Client: My target is an ABC transporter ATP-binding protein from Methylophilaceae, possibly just one domain, and my binder is a 67-residue minibinder.

Target: MPSVFLHDPPRPDAETFSLLAGRPVNAHTILARPGLMFDLSLLDNLFIATHLGHAPPNPVAIQQLDQLFMRCGAPIDWPSLAHSFPEQVSATERAKIWISRALLCNPRVLQLQRSDWPIGSLQAAQFQQAYAQQFPWRQLAWLEAHAEEEVIP

Starting binder: PSREERVRQLADVFLGMFPDVDIEVEPLDGGKNFLVRIRPKNPDVSKEYVKELLNSFKKAAEFILSR

A model of the two together, with the target as the first chain:
Amino acid sequence: MPSVFLHDPPRPDAETFSLLAGRPVNAHTILARPGLMFDLSLLDNLFIATHLGHAPPNPVAIQQLDQLFMRCGAPIDWPSLAHSFPEQVSATERAKIWISRALLCNPRVLQLQRSDWPIGSLQAAQFQQAYAQQFPWRQLAWLEAHAEEEVIP
Amino acid sequence: PSREERVRQLADVFLGMFPDVDIEVEPLDGGKNFLVRIRPKNPDVSKEYVKELLNSFKKAAEFILSR
């Protein structure tokens, strides 16, 4: 069983940064959930799983994220991310970050819950359409949320 | 937030993103150090995937604990 020992304080080491998003992608399912770390900037949250303090992410990936949210009518304000914290922005702005964080892991299947989706300008139907247009080789799956009014035909 | 709280918050982030694994955080030396374990939830989850997750978790934890 893999394990790791974390020191206090952390020491620099030579370990190579490993990006999950670029490796064994074919079986890779990512659930995009809202949990941001409130003591980190939006930019640090965006990169928490993939790119912390190392070489910047592939510019193509950043361009694709930008294009995706442009298609949704909810563009990312990239210059603000390093200076903004989760409690300082709307639920819509937080959602752009936790969705993008998941996408930077390069998922074959992106899972979403409708109950996590923010009320605001970023509409789930528009996101789904934009995602399908931009990543036709990937899947988007909505996990069933609790529903009190479902009707089965 | 305490060092343990920050590591547990990071674990919650990873658990929310990677539904095929479990993450255990064991504080050591009164919360000065931590042992982190990542377990596959089913046999279809490869060892390489789990190792990559653990390495990513380690780097993220070192980042948050250095601040």
């Amino acid at each position: 069983m893999p394990s790791v020992f974390l020191h206090d304080p952390p020491r620099p080491d030579a370990e190579t940064f490993s990006l999950l998003a670029g490796r064994p992608v074919n079986a890779h399912t990512i659930l995009a959930r809202p949990g941001l770390m409130f003591d980190l900037s939006l930019l640090d949250n965006l990169f928490i799983a993939t790119h912390l303090g190392h070489a910047p992410p592939n510019p193509v990936a950043i361009q694709q994220l930008d294009q995706l949210f442009m298609r949704c009518g909810a563009p990312i304000d990239w210059p603000s991310l390093a200076h903004s914290f989760p409690e300082q922005v709307s639920a819509t702005e937080r959602a752009k970050i936790w969705i993008s964080r998941a996408l930077l892991c390069n998922p074959r299947v992106l899972q979403l819950q409708r109950s996590d989706w923010p009320i605001g300008s970023l509409q789930a139907a528009q996101f789904q359409q934009a995602y399908a247009q931009q990543f036709p080789w990937r899947q988007l799956a909505w996990l069933e949320a609790h529903a009190e009014e479902e009707v089965i035909p | 937030p305490s060092r343990e709280e920050r590591v547990r918050q990071l674990a919650d982030v990873f658990l929310g993103m990677f539904p095929d694994v479990d993450i255990e955080v064991e504080p050591l030396d009164g919360g000065k150090n931590f042992l982190v374990r990542i377990r596959p939830k089913n046999p279809d989850v490869s060892k390489e995937y789990v190792k990559e997750l653990l390495n990513s978790f380690k780097k993220a934890a070192e980042f948050i604990l250095s601040r």

What is the site like?

Consultant: It combines an exposed strand edge with a largely hydrophobic surface. The binder's second strand pairs with target V4 and L6, while its two helices cover target M37, I48, A49 and L52. Binder R6 and R67 form salt bridges with target D39 and D44, respectively. All structures and binding effects here are computed, not measured. Residues are the binder's unless I call them the target's.

Client: Should E52->I + L65->K be considered a gain-of-binding variant?

Consultant: No, it is predicted to lose binding. In the second helix, E52 originally rests against target L20, and L65 has no stable partner. The variant cannot be placed reliably, so contacts cannot tell us which edit hurts.

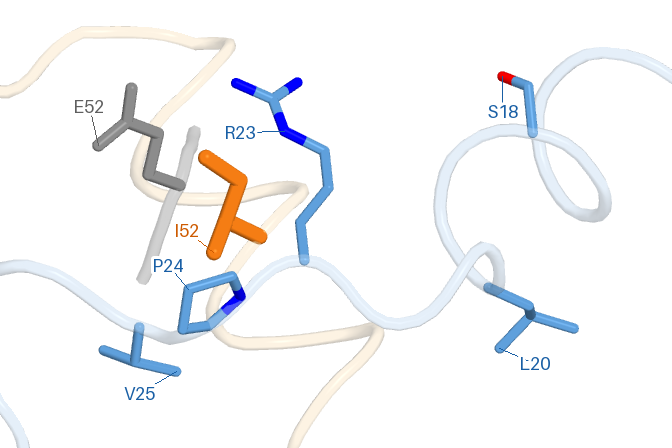
E52->I, with the old side chain gray, the new one orange, and target residues including L20 and R23 blue. Only one of the repeated predictions is pictured each time, with dashes for its possible hydrogen bonds; only those that persist from model to model count as bonds in the text.

Client: Is the K59->R variant a poorer binder than the starting design?

Consultant: No, it is predicted to bind better and becomes the current lead. This second-helix lysine lies against target F17, whereas arginine finds no lasting contact and the binder shifts. The local contacts do not explain the gain.

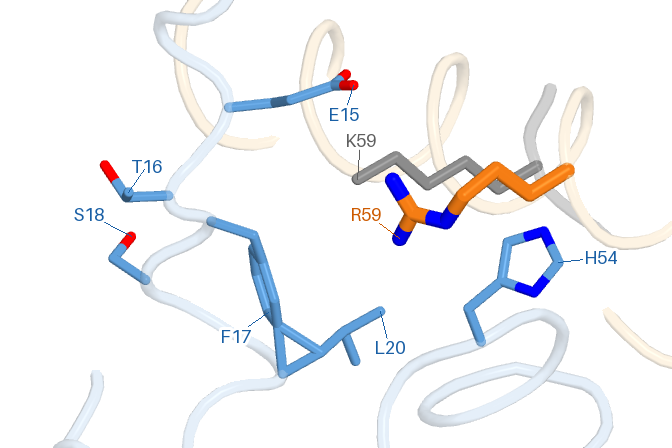
K59->R with target E15, F17 and H54.

Client: Does adding E52->R impair binding?

Consultant: Yes, modelled binding is impaired. Glutamate only grazes target L19 in the current lead, and arginine brushes target R23, P24 and V25 as the binder moves. F18 gains contacts, but a positive charge near target R23 may outweigh them.

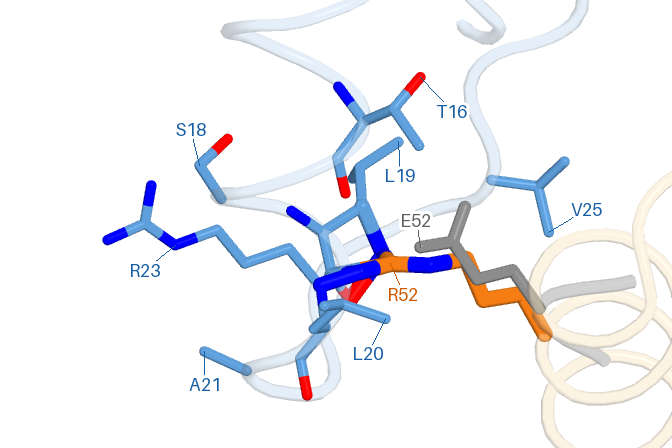
E52->R with target L19, R23 and V25.

Client: Will the target be bound less tightly after S56->N?

Consultant: No, more tightly in the prediction, so this becomes the current lead. Both side chains hydrogen-bond from the second helix to the backbone of target A49. The binder resettles, bringing F18 against target A49 and letting R59 bond to target H54, while P19 loosens from target L31. The benefit may come from that repositioning.

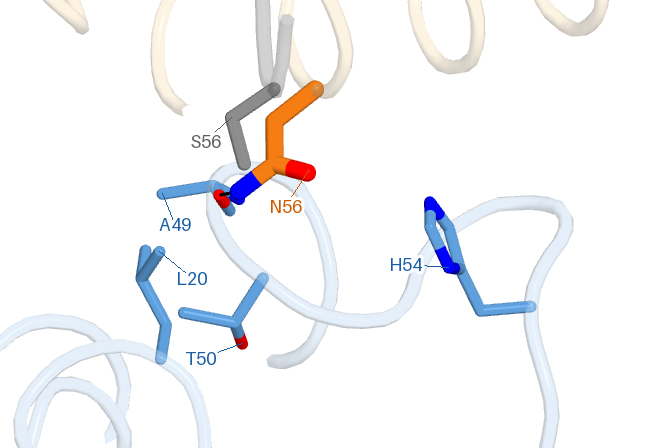
S56->N with target A49, T50 and H54.

Client: Does E52->R + N55->R count as a gain of binding?

Consultant: No, the computed loss is large. E52 now lies against target R23, so arginine there puts like charges together. Position 55 loses its faint touch on target H54, and A60 leaves target L52 as the binder shifts. Repulsion is plausible, though this pair cannot separate the edits.

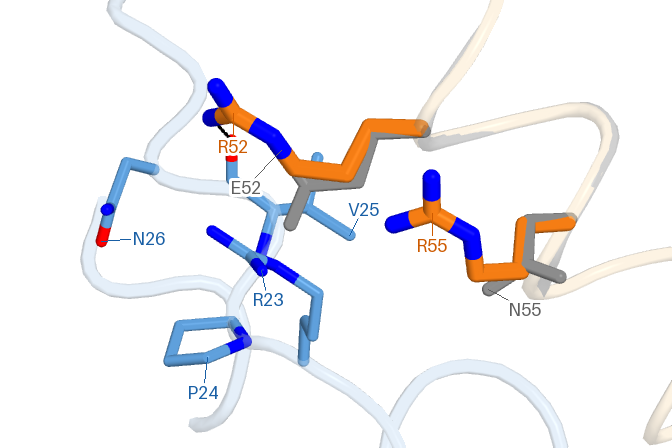
E52->R + N55->R, with the old binder overlaid on the new pose, near target R23, P24 and V25.

Client: Is E52->R alone a poorer binder than the current lead, now that N56 is present?

Consultant: Yes, it is predicted to be far poorer. Position 52 trades target R23 for contact with target L19, including a hydrogen bond to its backbone, and A60 again leaves target L52. This edit is enough to do the damage, perhaps because negative charge suits the neighbourhood of target R23.

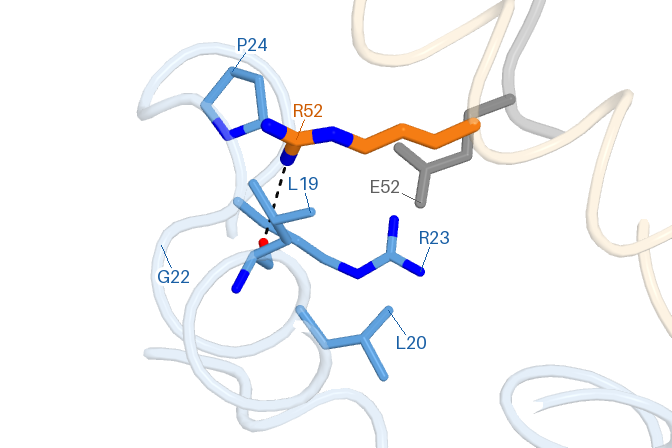
E52->R with target L19, L20 and R23.

Client: Does R6->L + K47->E impair binding?

Consultant: No, it improves predicted binding, and both edits join the current lead. In the first helix, position 6 gives up its salt bridge to target D39 and only skims that residue and target M37. Position 47, in the second helix, has no regular partner before or after. Elsewhere, P1 and R67 pick up target D39, and F34 settles against target L6. The salt bridge looks dispensable, but neither edit can take sole credit.

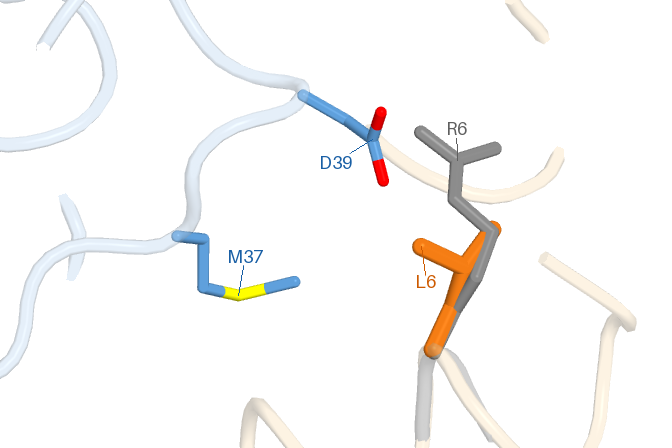
R6->L, with the old binder overlaid on the new pose, near target M37 and D39.

Client: Will the target be held less tightly after R3->K + R59->D?

Consultant: Yes, much less tightly, by prediction. R3 in the first helix has a salt bridge to target D8, which lysine fails to keep despite its charge. R59 touches target E15 and H54 and bonds to the former's backbone, while aspartate only bonds to target H54. Arginine's reach may matter at either position.

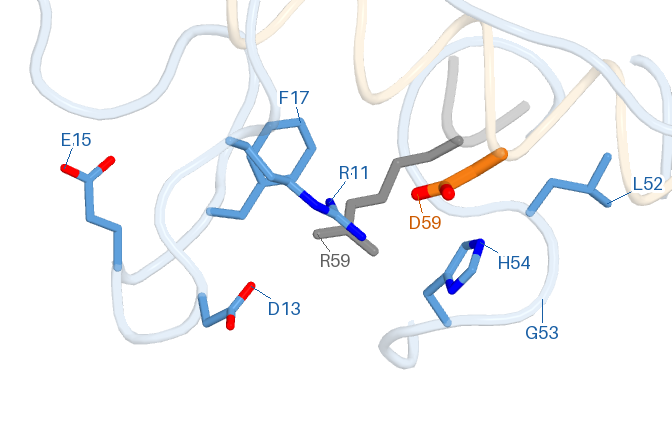
R59->D with target D13, E15 and H54.

Client: Should A60->L be considered a gain-of-binding variant?

Consultant: No, it is expected to lose binding heavily. A60 sits against target L52 from the second helix, and leucine leaves no trustworthy arrangement to inspect. I infer that the space is too tight for it.

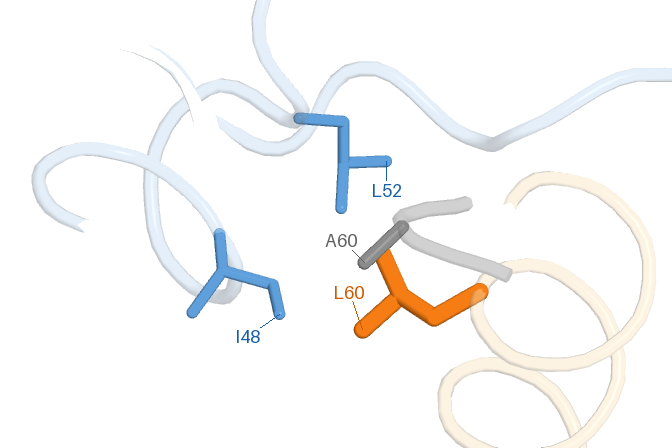
A60->L with target I48 and L52.

Client: Is V13->N + N56->Q a poorer binder than the current lead?

Consultant: Yes, far poorer in the model. V13 in the first helix leans on target R101, and asparagine replaces that packing with a hydrogen bond. Glutamine at 56, one carbon longer, loses the bond to target A49 and lies against target L20 and T50. Either change could be responsible.

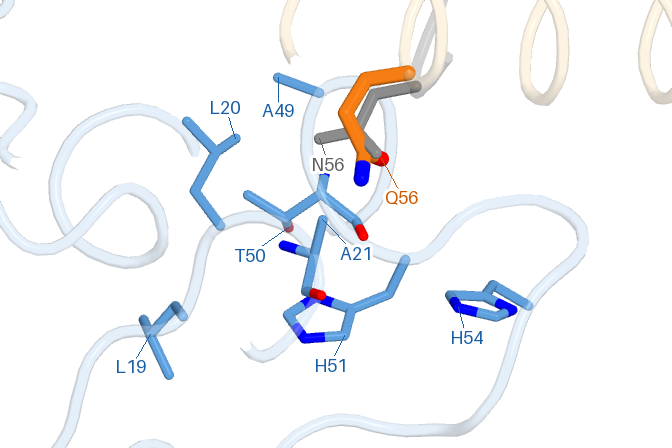
N56->Q with target L20, A49 and T50.

Client: Does V50->Y + F63->M impair binding?

Consultant: Yes, predicted binding is severely impaired. Both sit in the second helix. Tyrosine loses valine's contact with target P2, and methionine keeps target L52 but drops target D44 and G53. A compact residue at 50 and a broad ring at 63 may fit better, though their shares are unknown.

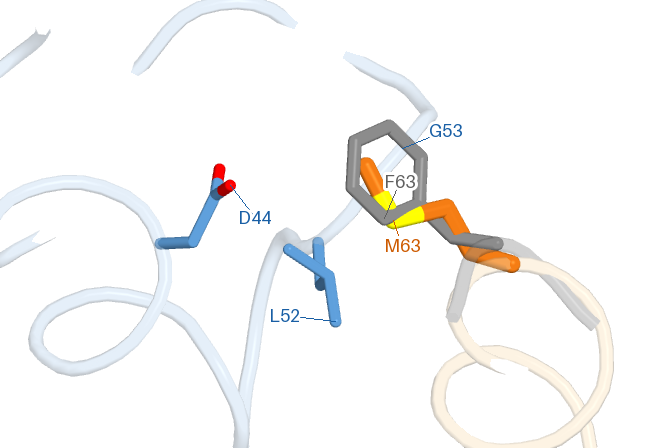
F63->M with target D44, L52 and G53.

Client: Will the target be bound less tightly after P19->M?

Consultant: No, about equally tightly as modelled, so the current lead keeps proline. This loop residue skims target T29, L31 and Q111. Methionine sits more firmly on target L31, and M17 gains target I30 and A102, yet the extra contact brings no clear benefit.

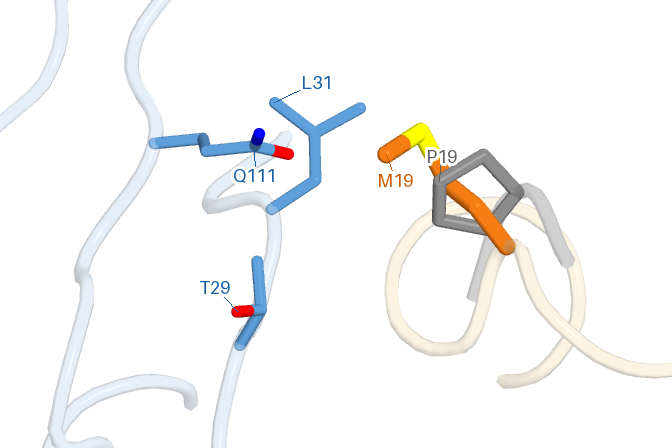
P19->M with target T29, L31 and Q111.

Client: Would you call V13->S a gain-of-binding variant?

Consultant: No, a large loss is predicted. Where valine presses against target R101, serine only brushes it and target G35, M37 and I48. A small polar group probably covers this partly greasy patch poorly, since even arginine has a hydrocarbon stem to pack against.

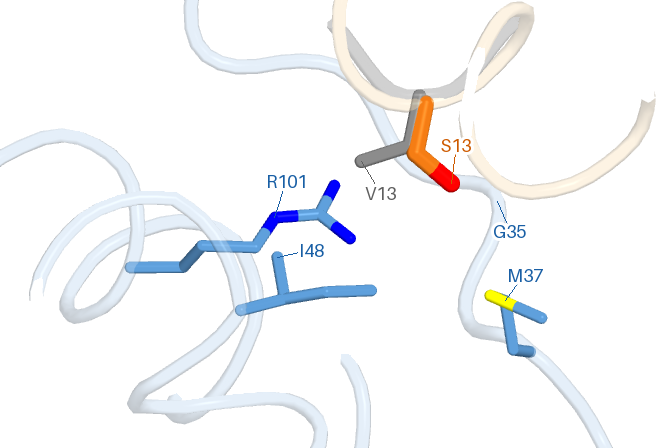
V13->S with target G35, M37, I48 and R101.

Client: Is the A61->V variant a poorer binder than the current lead?

Consultant: Yes, it is computed to be poorer. Alanine in the second helix touches target L6, but the larger valine does not. F34 also loses its packing there, and N33 its bond to the backbone of target D8, suggesting that the branched side chain disturbs the neighbouring strand.

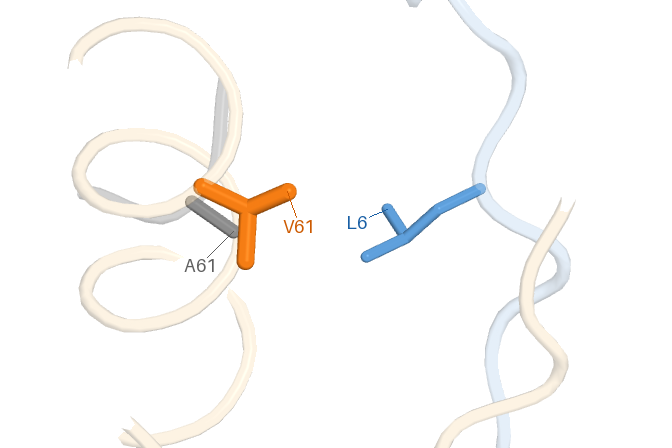
A61->V with target L6.

Client: Does V13->Q impair binding?

Consultant: Yes, modelled binding is impaired. Glutamine swaps valine's packing on target R101 for hydrogen bonds to it and the backbone of target G35, and touches target M37. However, the binder shifts: R3 loses its salt bridge, and L28 and N33 leave target F5. The new bonds seem to cost more than they return.

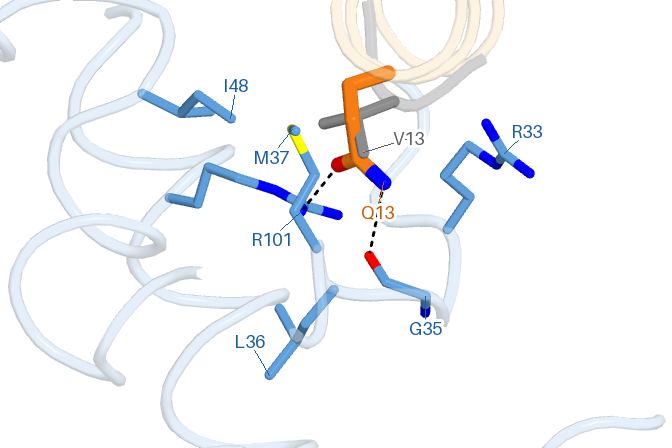
V13->Q with target G35, M37 and R101.

Client: Will the target be held less tightly after L6->H?

Consultant: No, about equally tightly in the prediction, and leucine stays. Histidine turns a glancing contact with target D39 into a hydrogen bond, and R67 gains a salt bridge there. P1 loses its packing on target D39, as does N56 on target A49, so the changes may cancel.

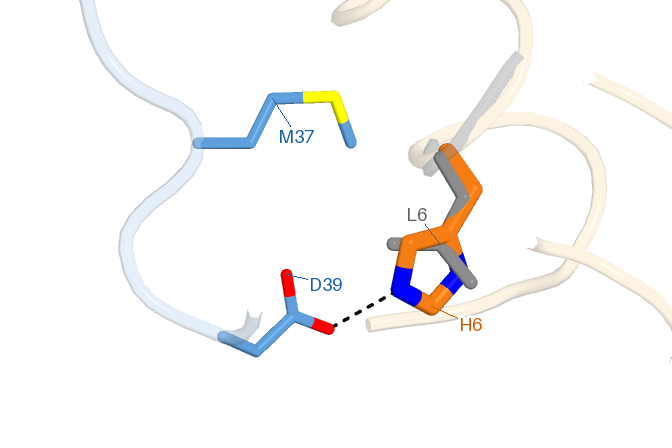
L6->H with target M37 and D39.

Client: Should N56->P + I64->L be considered a gain-of-binding variant?

Consultant: No, predicted binding falls sharply. Leucine at 64 keeps isoleucine's partners, target M37, L40 and L52. Proline cannot donate the hydrogen bond to target A49 and tends to distort helices, and M17 and F18 lose that residue too. Proline is the likelier cause, but the edits are not separated.

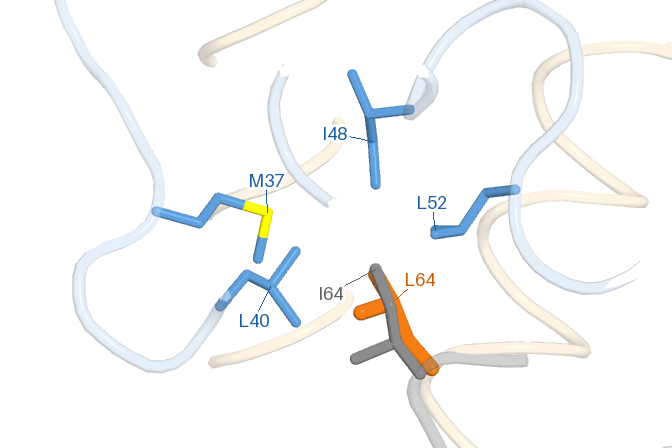
I64->L with target M37, L40 and L52.

Client: Which design comes out best overall?

Consultant: The one carrying R6->L + K47->E + S56->N + K59->R. It is predicted to bind far better than the start, with a confidently modelled interface.

Its sequence: PSREELVRQLADVFLGMFPDVDIEVEPLDGGKNFLVRIRPKNPDVSEEYVKELLNNFKRAAEFILSR

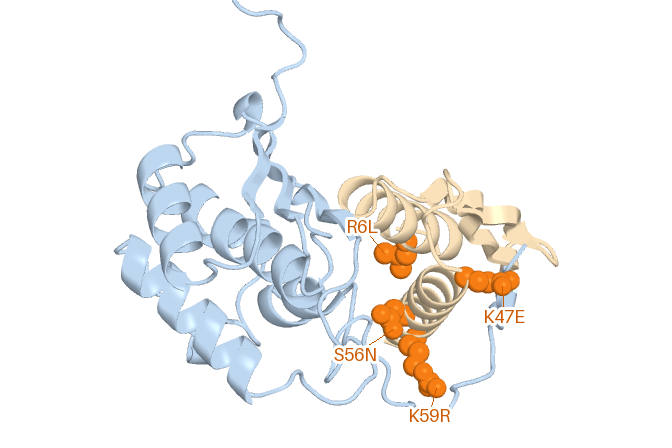
The final complex, with the target pale blue, the binder pale orange and side chains differing from the start as orange spheres.

Client: What does this target want from a binder?

Consultant: The predictions favor strand pairing backed by closely fitted hydrophobic side chains. The backbones of F34, V36 and I38 pair with target L6, V4 and P2. L10, F14, M17, F18, F63 and I64 cover the surface around target M37, I48, A49 and L52, while V50 and L54 meet the start of the target chain. Those roles rest mostly on modelled contacts. Single edits give firmer support for nonpolar valine at 13 and small alanines at 60 and 61.

Among polar residues, they favor asparagine at 56 for the backbone of target A49, arginine at 59 near target E15 and H54, glutamate at 52, and possibly arginine at 3 for target D8. Positions 6 and 19 show some tolerance. They disfavor arginine at 52, polar residues at 13, extra bulk at 60 or 61 and, less certainly, glutamine or proline at 56. An added hydrogen bond is no reason to expect tighter binding if it displaces contacts elsewhere.